# Side-chain changes in a nanobody designed against octanoyltransferase

The target is octanoyltransferase from *Paramagnetospirillum magneticum*.

Target sequence: MNYPVEWRISDSPVDYPQAIAAMEERVAAIRAGTAPELVWLLEHPPLYSAGTSADPRDLVDPGRFPVYETGRGGQYTYHGPGQRVAYVLLDLKRRGADVRVYVCNLEEWLIRTLARFVVKGERRTGRVGIWVDRGGGREDKIAAIGVRVRHWVTFHGIALNVDPDLSHFEGIVPCGIREHGVTSLWDLGLTPTMDDVDCALMATFPEVFGAD

Starting nanobody, numbered sequentially along the chain: DVQLVESGGGLVQPGGSLRLSCAASGFDISTYVIGWFRQAPGKEREFIGAILGSRGFTYYAISERGRFTISRDNSKNTLYLQMNSLRPEDTAVYYCAALHLKNRTFIYFLNAEYWGQGTLVTVSS

The predicted pose of the binder on its target:
Amino acid sequence: MNYPVEWRISDSPVDYPQAIAAMEERVAAIRAGTAPELVWLLEHPPLYSAGTSADPRDLVDPGRFPVYETGRGGQYTYHGPGQRVAYVLLDLKRRGADVRVYVCNLEEWLIRTLARFVVKGERRTGRVGIWVDRGGGREDKIAAIGVRVRHWVTFHGIALNVDPDLSHFEGIVPCGIREHGVTSLWDLGLTPTMDDVDCALMATFPEVFGAD
Amino acid sequence: DVQLVESGGGLVQPGGSLRLSCAASGFDISTYVIGWFRQAPGKEREFIGAILGSRGFTYYAISERGRFTISRDNSKNTLYLQMNSLRPEDTAVYYCAALHLKNRTFIYFLNAEYWGQGTLVTVSS
């Protein structure tokens, strides 16, 4: 591996427009060959974001939190304290130039991270994100995936529910799916800290991305 | 001052086993990413594996295939590397290295904050 990946961890919530601007700057620098690839671990203050496929009817409580329209794929999602966001900025030209494989690798990274807490995270056909089987036909989303690619450099990434206020999801219909809920590591009865989750993300990242 | 001191290296026959220790002083290893690297003559330094955070999540380089086991004893502030089924190509200087978890910008496996001086392992008949 000749191009090391930089890790950045922000201890205080990062304002969403500032994070977007920082990602766009790093994307340009990675494309220009003047900065390394980046994995940025952060939290946001409470917000809703609308991807390119968002249906306005899925914004149930539009006054609850700031709403940002974004260029990432997908529908509405929530970010806020207790949710670990990992923005992943990789140069896919050096990694096989395949966006589908990249998304599969993000899913695998989340699945392996959850397994470190003895949680079985699963993919579901036709439903974006990582899901947990709650029994009795109930499946809850524990992590969201949303990506954007510009000149083969990725940005946006994943959001993993560690201990967010899950009632905040009630202001949207996440990914347009009304019959399934959301969960978190804490909602499942676990008590990892954000640092514990960061260590699991760091430990599993090279298993999925480091061999390339 | 922070120090990492490796020990337990030596000459061992192929197929043998060896246990390396890394005694840490000046910091609590449970709050660090701490792990093992090796460097064979004329080769670049190679990551072996690490233990991360207070929960002690372990990660091994894909090439190790389960011959090596990393553990730590927080009460002795010591990291261990158990090496089994040793081969001549495992001949190298073995280093332990540490990176503090609250370090907010870092390059994984390339810029650890602290390194030991290394212990030589020679696998030869």

Every structure and effect described here comes from computational prediction rather than measurement.

## The CDR2 and CDR3 contact surfaces

The first mutant combines G53->Q in the binder's CDR2 with Y108->G in CDR3. G53 only grazes target C199, whereas Y108 lies against target W7, M202 and P206 and hydrogen-bonds to the M202 backbone. The mutant is predicted to greatly underperform the starting design, which remains the incumbent, or best design so far. No reliable pose emerges. Removing an aromatic ring from a hydrophobic patch is a likely cause, although the glutamine may contribute.

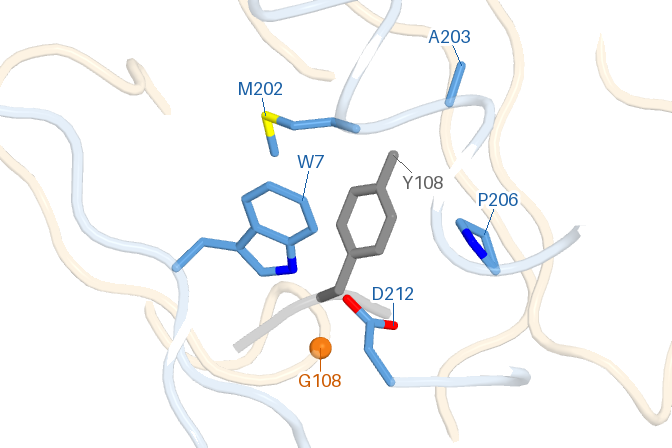
Y108->G beside target W7, M202 and P206, with the old side chain gray, the new residue orange and target residues blue. Throughout, dashed lines are the polar contacts of just the one model drawn; the description keeps to bonds found in a majority of the models.

G53->H and Y108->W alter the same positions, beside target C199 and the W7/M202 patch respectively. The predicted affinity roughly equals that of the incumbent, which is retained. H53 hydrogen-bonds to target D195 and contacts C199, while W108 keeps target W7 and M202 but loses P206 and the backbone hydrogen bond. Another aromatic ring seems acceptable at 108, though gains and losses may cancel.

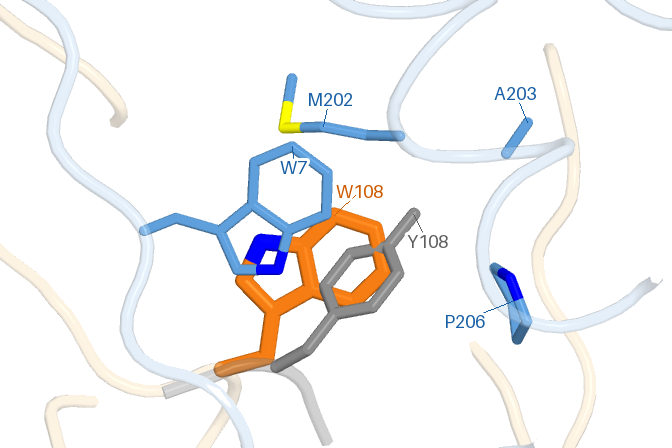
Y108->W with target W7, M202, A203 and P206.

T105->V and F106->L change the stretch of CDR3 that runs along a target strand. T105 rests on target E6, and F106 forms a backbone hydrogen bond with target W7 while its ring meets W7 and M202. Binding is expected to stay about level, and neither change is kept. The pose shifts: V105 skims target V5, and L106 takes over target P4 from binder I107 and L110. The tie may therefore reflect a different fit rather than equivalent side chains.

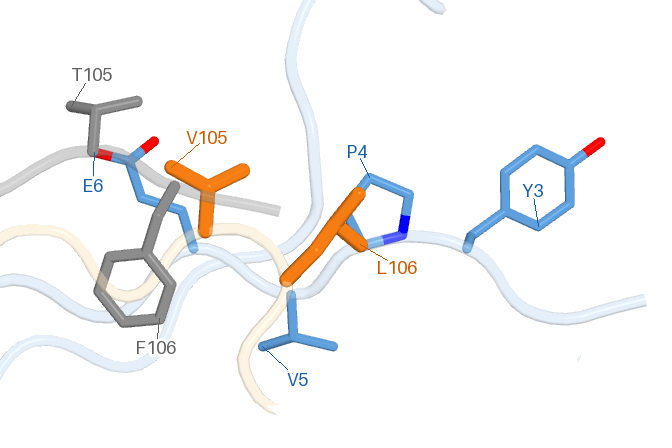
F106->L and T105->V near target P4, V5 and E6, with the old binder laid onto the new pose.

The next mutant pairs R55->N with L110->V. R55 lies against target F117 and P192 and forms a salt bridge with D196, while L110 touches target P4. The predicted outcome is a large loss of affinity, with no dependable pose. Short, neutral asparagine can supply neither the reach nor the charge of arginine, which plausibly matters, but the valine's share is unresolved.

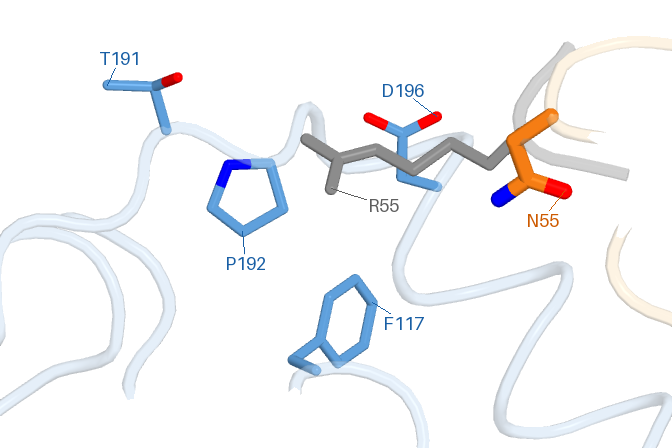
R55->N on the earlier pose, near target F117, P192 and D196.

Y59->I replaces a ring resting on target A203 and P206, and F109->I replaces one with no steady target contact. Modelled in complex, this mutant is seemingly a weaker binder. I59 keeps both contacts and I109 gains none, while binder L52 loses target A203. Isoleucine may cover this helical surface less fully, but the contacts explain little.

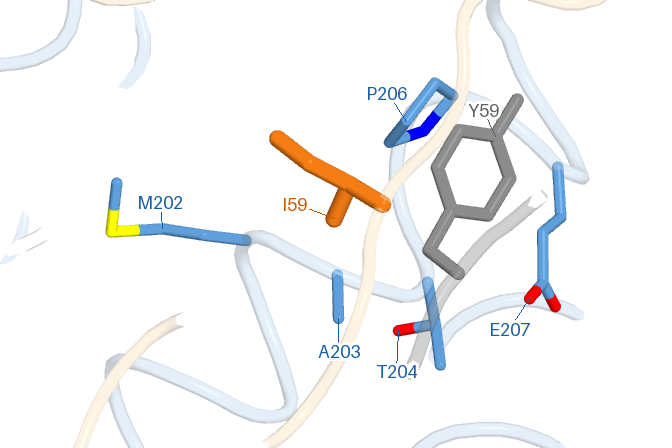
Y59->I with target A203, P206 and E207.

Y59->P alters the same contact with target A203 and P206, together with R104->G at a residue whose backbone hydrogen-bonds to that of target I9. The pair is predicted to fall far short of the incumbent, and the binder cannot be placed with confidence. Proline restricts the backbone and glycine loosens it, so either could disturb the shape presented to the target.

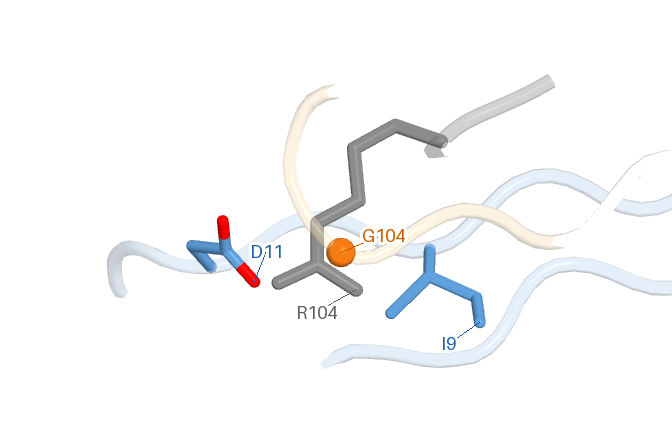
R104->G on the earlier pose, beside target I9 and D11.

R55->N is next combined with F106->V, changing the salt-bridge partner of target D196 and the ring on target W7 and M202. The computed affinity trails the incumbent's by a wide margin, without a trustworthy pose. The result shared by both N55 mutants casts suspicion on asparagine, although valine may also be too small to replace the ring.

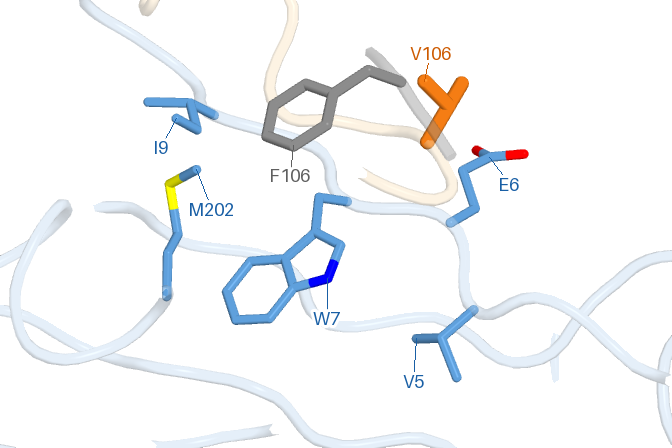
F106->V on the earlier pose, near target W7, I9 and M202.

## CDR3 between the target strand and helix

L101->I and K102->R change neighbouring CDR3 residues. L101 brushes target I9 and C199, and K102 has no consistent partner. Binding is expected to increase greatly, and this mutant becomes the incumbent.

I101 now sits against target I9 and M202, and binder F106 also reaches I9. R102 forms salt bridges with target D11, D195 and D198, despite the like charge of target R84 nearby. Arginine's broad guanidinium group can engage several carboxylates, while isoleucine's branching may suit the adjoining hydrophobic surface. Either change, or both, could underlie the gain.

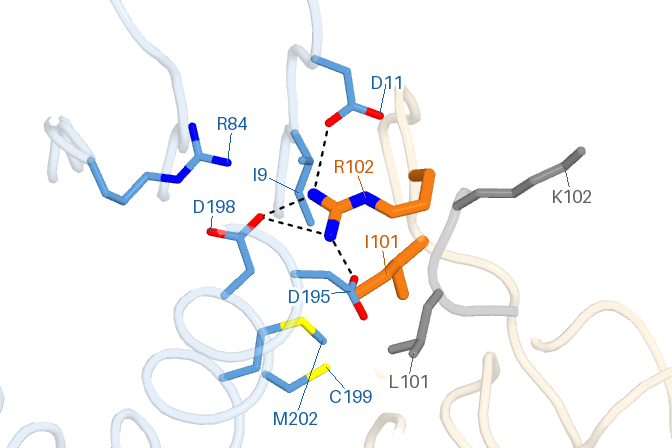
K102->R and L101->I with target I9, D11, R84, D195, D198 and M202.

On this background, T105->V alters the contact with target E6, and Y108->N replaces the ring on target W7, M202 and P206. The prediction is a large loss of affinity. V105 retains target E6 and adds R8, but N108 merely grazes target P4 and V5, and binder N103 loses its backbone hydrogen bonds to target I9 and D11. Uncovering the hydrophobic patch seems the likelier cause, since T105->V also appears in a mutant that ties.

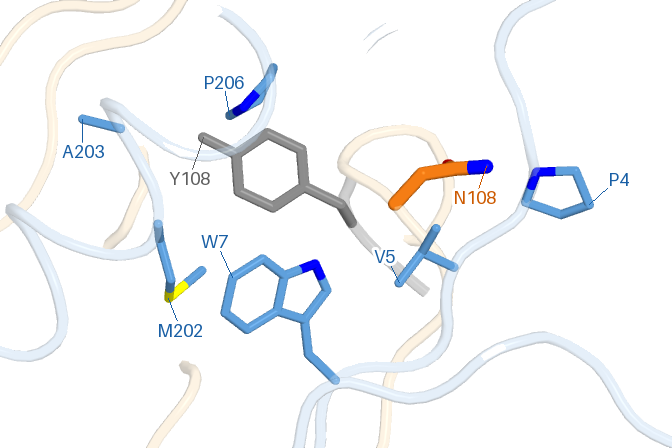
Y108->N with target P4, V5, W7, M202 and P206.

Y108->W places a larger ring at that patch, accompanied by N111->D at a position without steady target contact. In the modelled complex the mutant appears to bind more strongly, and both changes are carried forward. W108 covers target W7 and M202 without the tyrosine's hydrogen bond or P206 contact, D111 finds no partner, and binder L110 leaves target P4. These contacts do not explain the gain, and the earlier tie involving W108 cautions against crediting tryptophan alone.

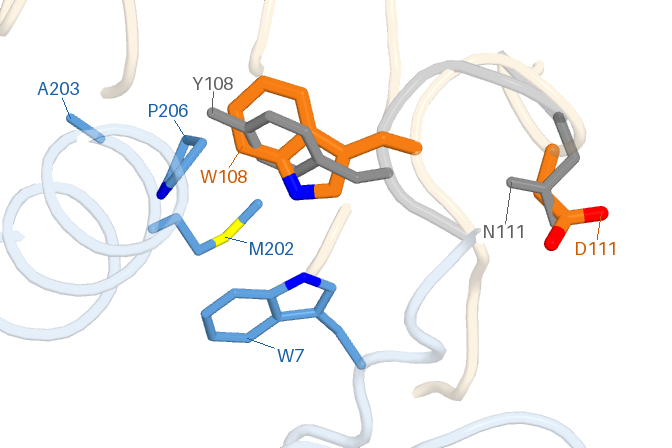
Y108->W and N111->D with target W7, M202 and P206.

## The loops around target M202 and W7

V33->K changes a CDR1 residue that skims target M202, while Y59->W enlarges a ring now touching target A203, P206 and E207. The mutant is predicted to underperform the incumbent severely. K33 makes no steady contact, W59 keeps target P206 but trades A203 and E207 for D212, and binder T58 loses its backbone hydrogen bond to target R116. An unpaired charge near methionine or an ill-fitting ring could be responsible.

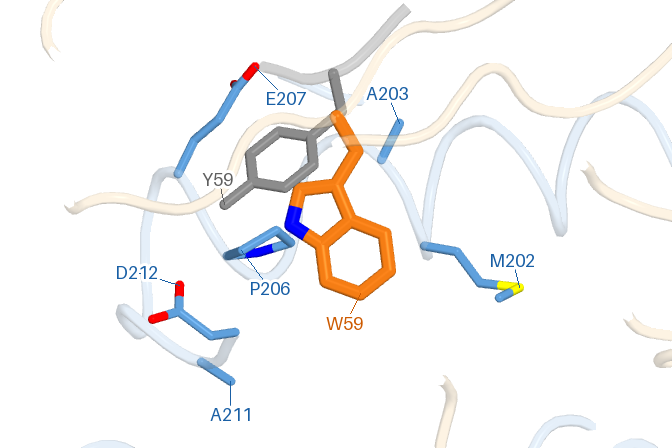
Y59->W with target A203, P206, E207 and D212.

F106->G removes the side chain lying on target W7, I9 and M202, and I107->L reshapes the one on target P4 and E6. The predicted affinity lies far below the incumbent's, and no convincing pose is found. Glycine probably both leaves a gap and loosens the backbone paired with target W7, though the leucine's effect is not isolated.

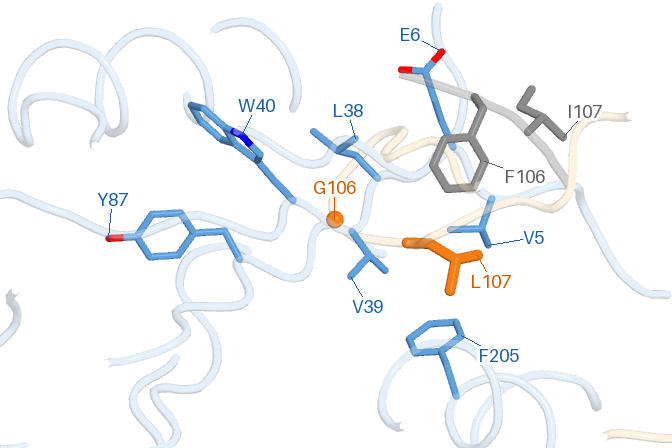
F106->G and I107->L on the earlier pose, with target V5, E6, W40 and F205.

R55->Y and F106->Y introduce tyrosine at the salt bridge to target D196 and at the contact with target W7, I9 and M202. Binding is expected to decrease sharply. Y55 still touches target F117 and D196 but loses P192 and the salt bridge. Y106 keeps its backbone hydrogen bond but loses target I9. The missing charge may be costly, as may a hydroxyl in nonpolar surroundings.

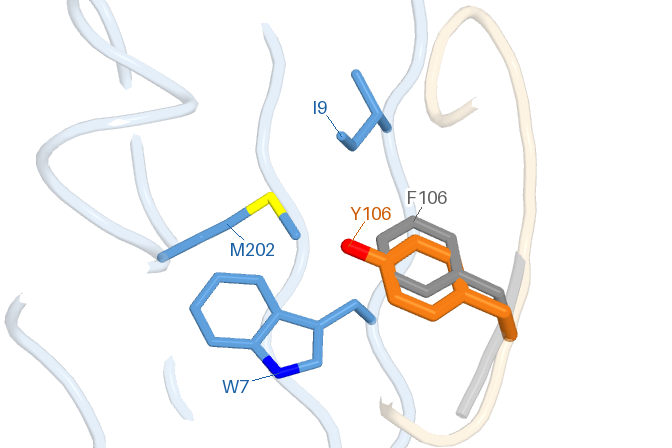
F106->Y with target W7, I9 and M202.

## CDR3 from target P4 to the aspartate cluster

N103->E changes a residue hydrogen-bonded to target I9 and D11, and W108->N replaces the ring on target W7 and M202. A large loss of affinity is predicted. E103 retains a hydrogen bond to the target D11 backbone but loses the bond to I9 and brings negative charge close to the aspartate. N108 scarcely reaches target V5. Repulsion and lost hydrophobic contact probably both contribute.

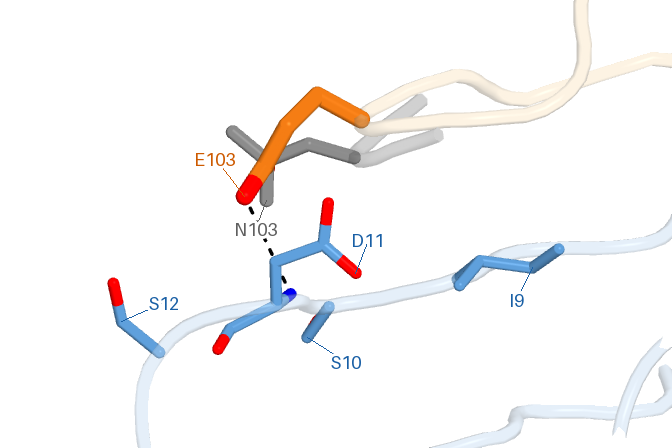
N103->E with target I9, S10, D11 and S12.

I107->T and W108->S substitute the residues lying on target P4 and E6 and on target W7 and M202, respectively. As modelled, the mutant seems a much weaker binder. T107 keeps only E6, S108 has no lasting contact, and CDR2 loses contacts with target R116 and E207. Small polar side chains apparently cannot cover this largely nonpolar surface, consistent with the N108 mutants.

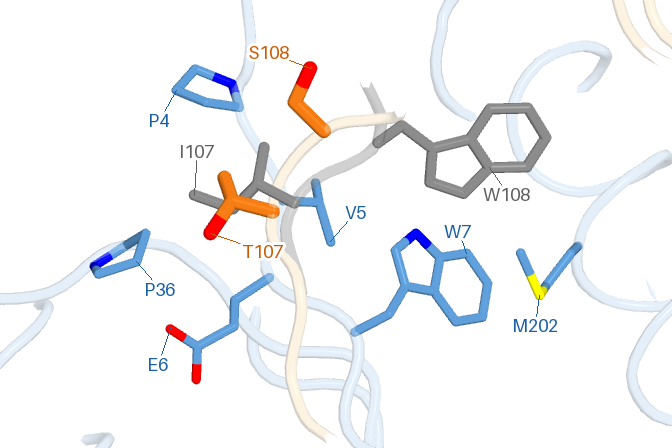
I107->T and W108->S with target P4, E6, W7 and M202.

I101->H alters the contact with target I9 and M202, while R102->T replaces the partner of target D11, D195 and D198. The pair is predicted to perform far below the incumbent. H101 keeps target M202 and hydrogen-bonds to D195 but loses I9, and T102 only brushes target I9 and D195. Binder N103 also loses its hydrogen bonds with target D11. The new bond presumably cannot compensate for the lost salt bridges and packing.

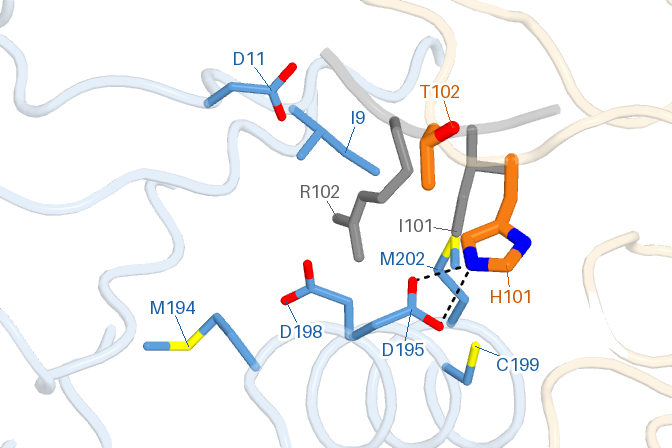
R102->T and I101->H with target I9, D11, D195, D198 and M202.

## Loop flanks and contact positions

I34->M in CDR1 and E113->D in CDR3 change residues that have no steady contact with the target. The predicted affinity exceeds that of the incumbent, which this mutant replaces. Neither new residue engages the target, but binder W108 gains a hydrogen bond to the target M202 backbone and binder F109 reaches target P206, while binder L52 loses target A203. An indirect adjustment of the loops is plausible, though it cannot be assigned to either change.

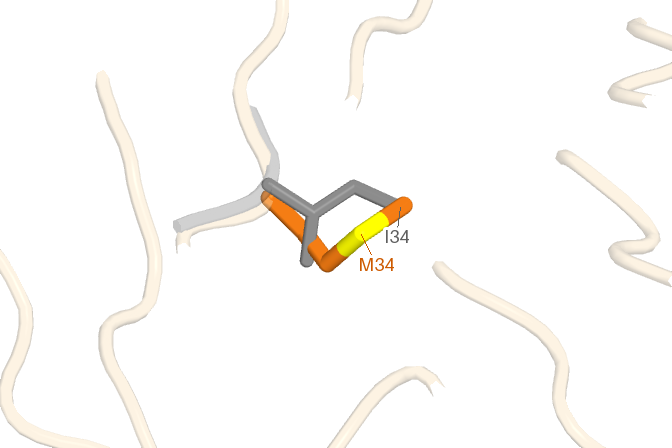
I34->M, with no target residue close enough to be drawn.

R55->N and F106->M replace the arginine paired with target D196 and the ring on target W7, I9 and M202. Binding is expected to decrease greatly, and the incumbent stands. As with the other N55 mutants, no reliable pose results. This again suggests a need for the arginine, although methionine may add to the loss.

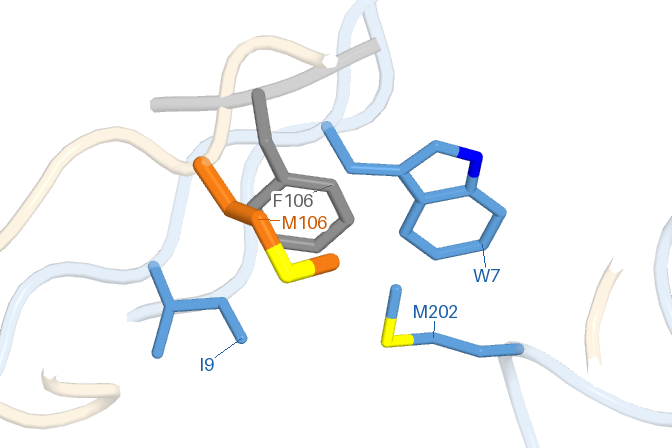
F106->M with target W7, I9 and M202.

## The interface as a whole

The best design carries I34->M, L101->I, K102->R, Y108->W, N111->D and E113->D. It is predicted to bind far better than the starting nanobody, and its interface is modelled with confidence.

Final sequence: DVQLVESGGGLVQPGGSLRLSCAASGFDISTYVMGWFRQAPGKEREFIGAILGSRGFTYYAISERGRFTISRDNSKNTLYLQMNSLRPEDTAVYYCAALHIRNRTFIWFLDADYWGQGTLVTVSS

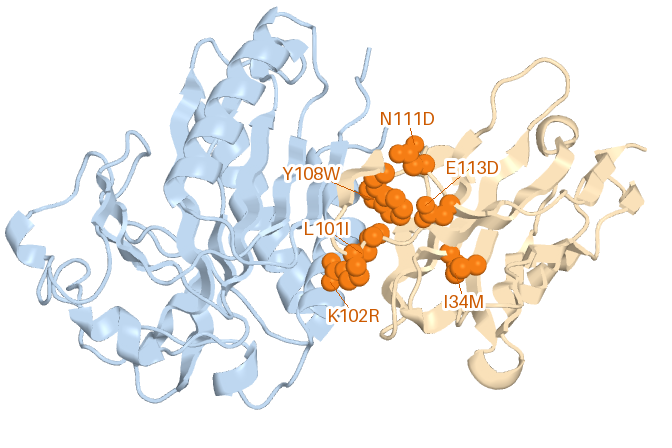
The final complex, with the target pale blue, the binder pale orange and side chains that differ from the start as orange spheres.

The predictions favor a CDR3 that pairs its backbone with the target strand at W7 and I9 and covers the hydrophobic surface extending to M202. Binder I101, F106 and an aromatic residue at 108 provide that cover, with I107 on target P4 and E6. Tyrosine and tryptophan both serve at 108, whereas every mutant with glycine, asparagine or serine there fares much worse. Phenylalanine is the safest choice at 106, since the only replacement that ties, leucine, comes with a shifted pose.

They also favor arginine facing the target's acidic sites: binder R102 at D11, D195 and D198, and binder R55 at D196. In CDR2, Y59 suits the target helix at A203 and P206, and L52 and F57, neither of which is varied, add contacts around target C199.

Because all changes come in pairs, these single-position preferences remain inferences, and conservative changes outside the contact surface can also help. The predictions argue against neutralizing either arginine, placing an acidic residue beside target D11, introducing glycine or proline into the contacting segments, and putting small polar side chains over target W7 and M202.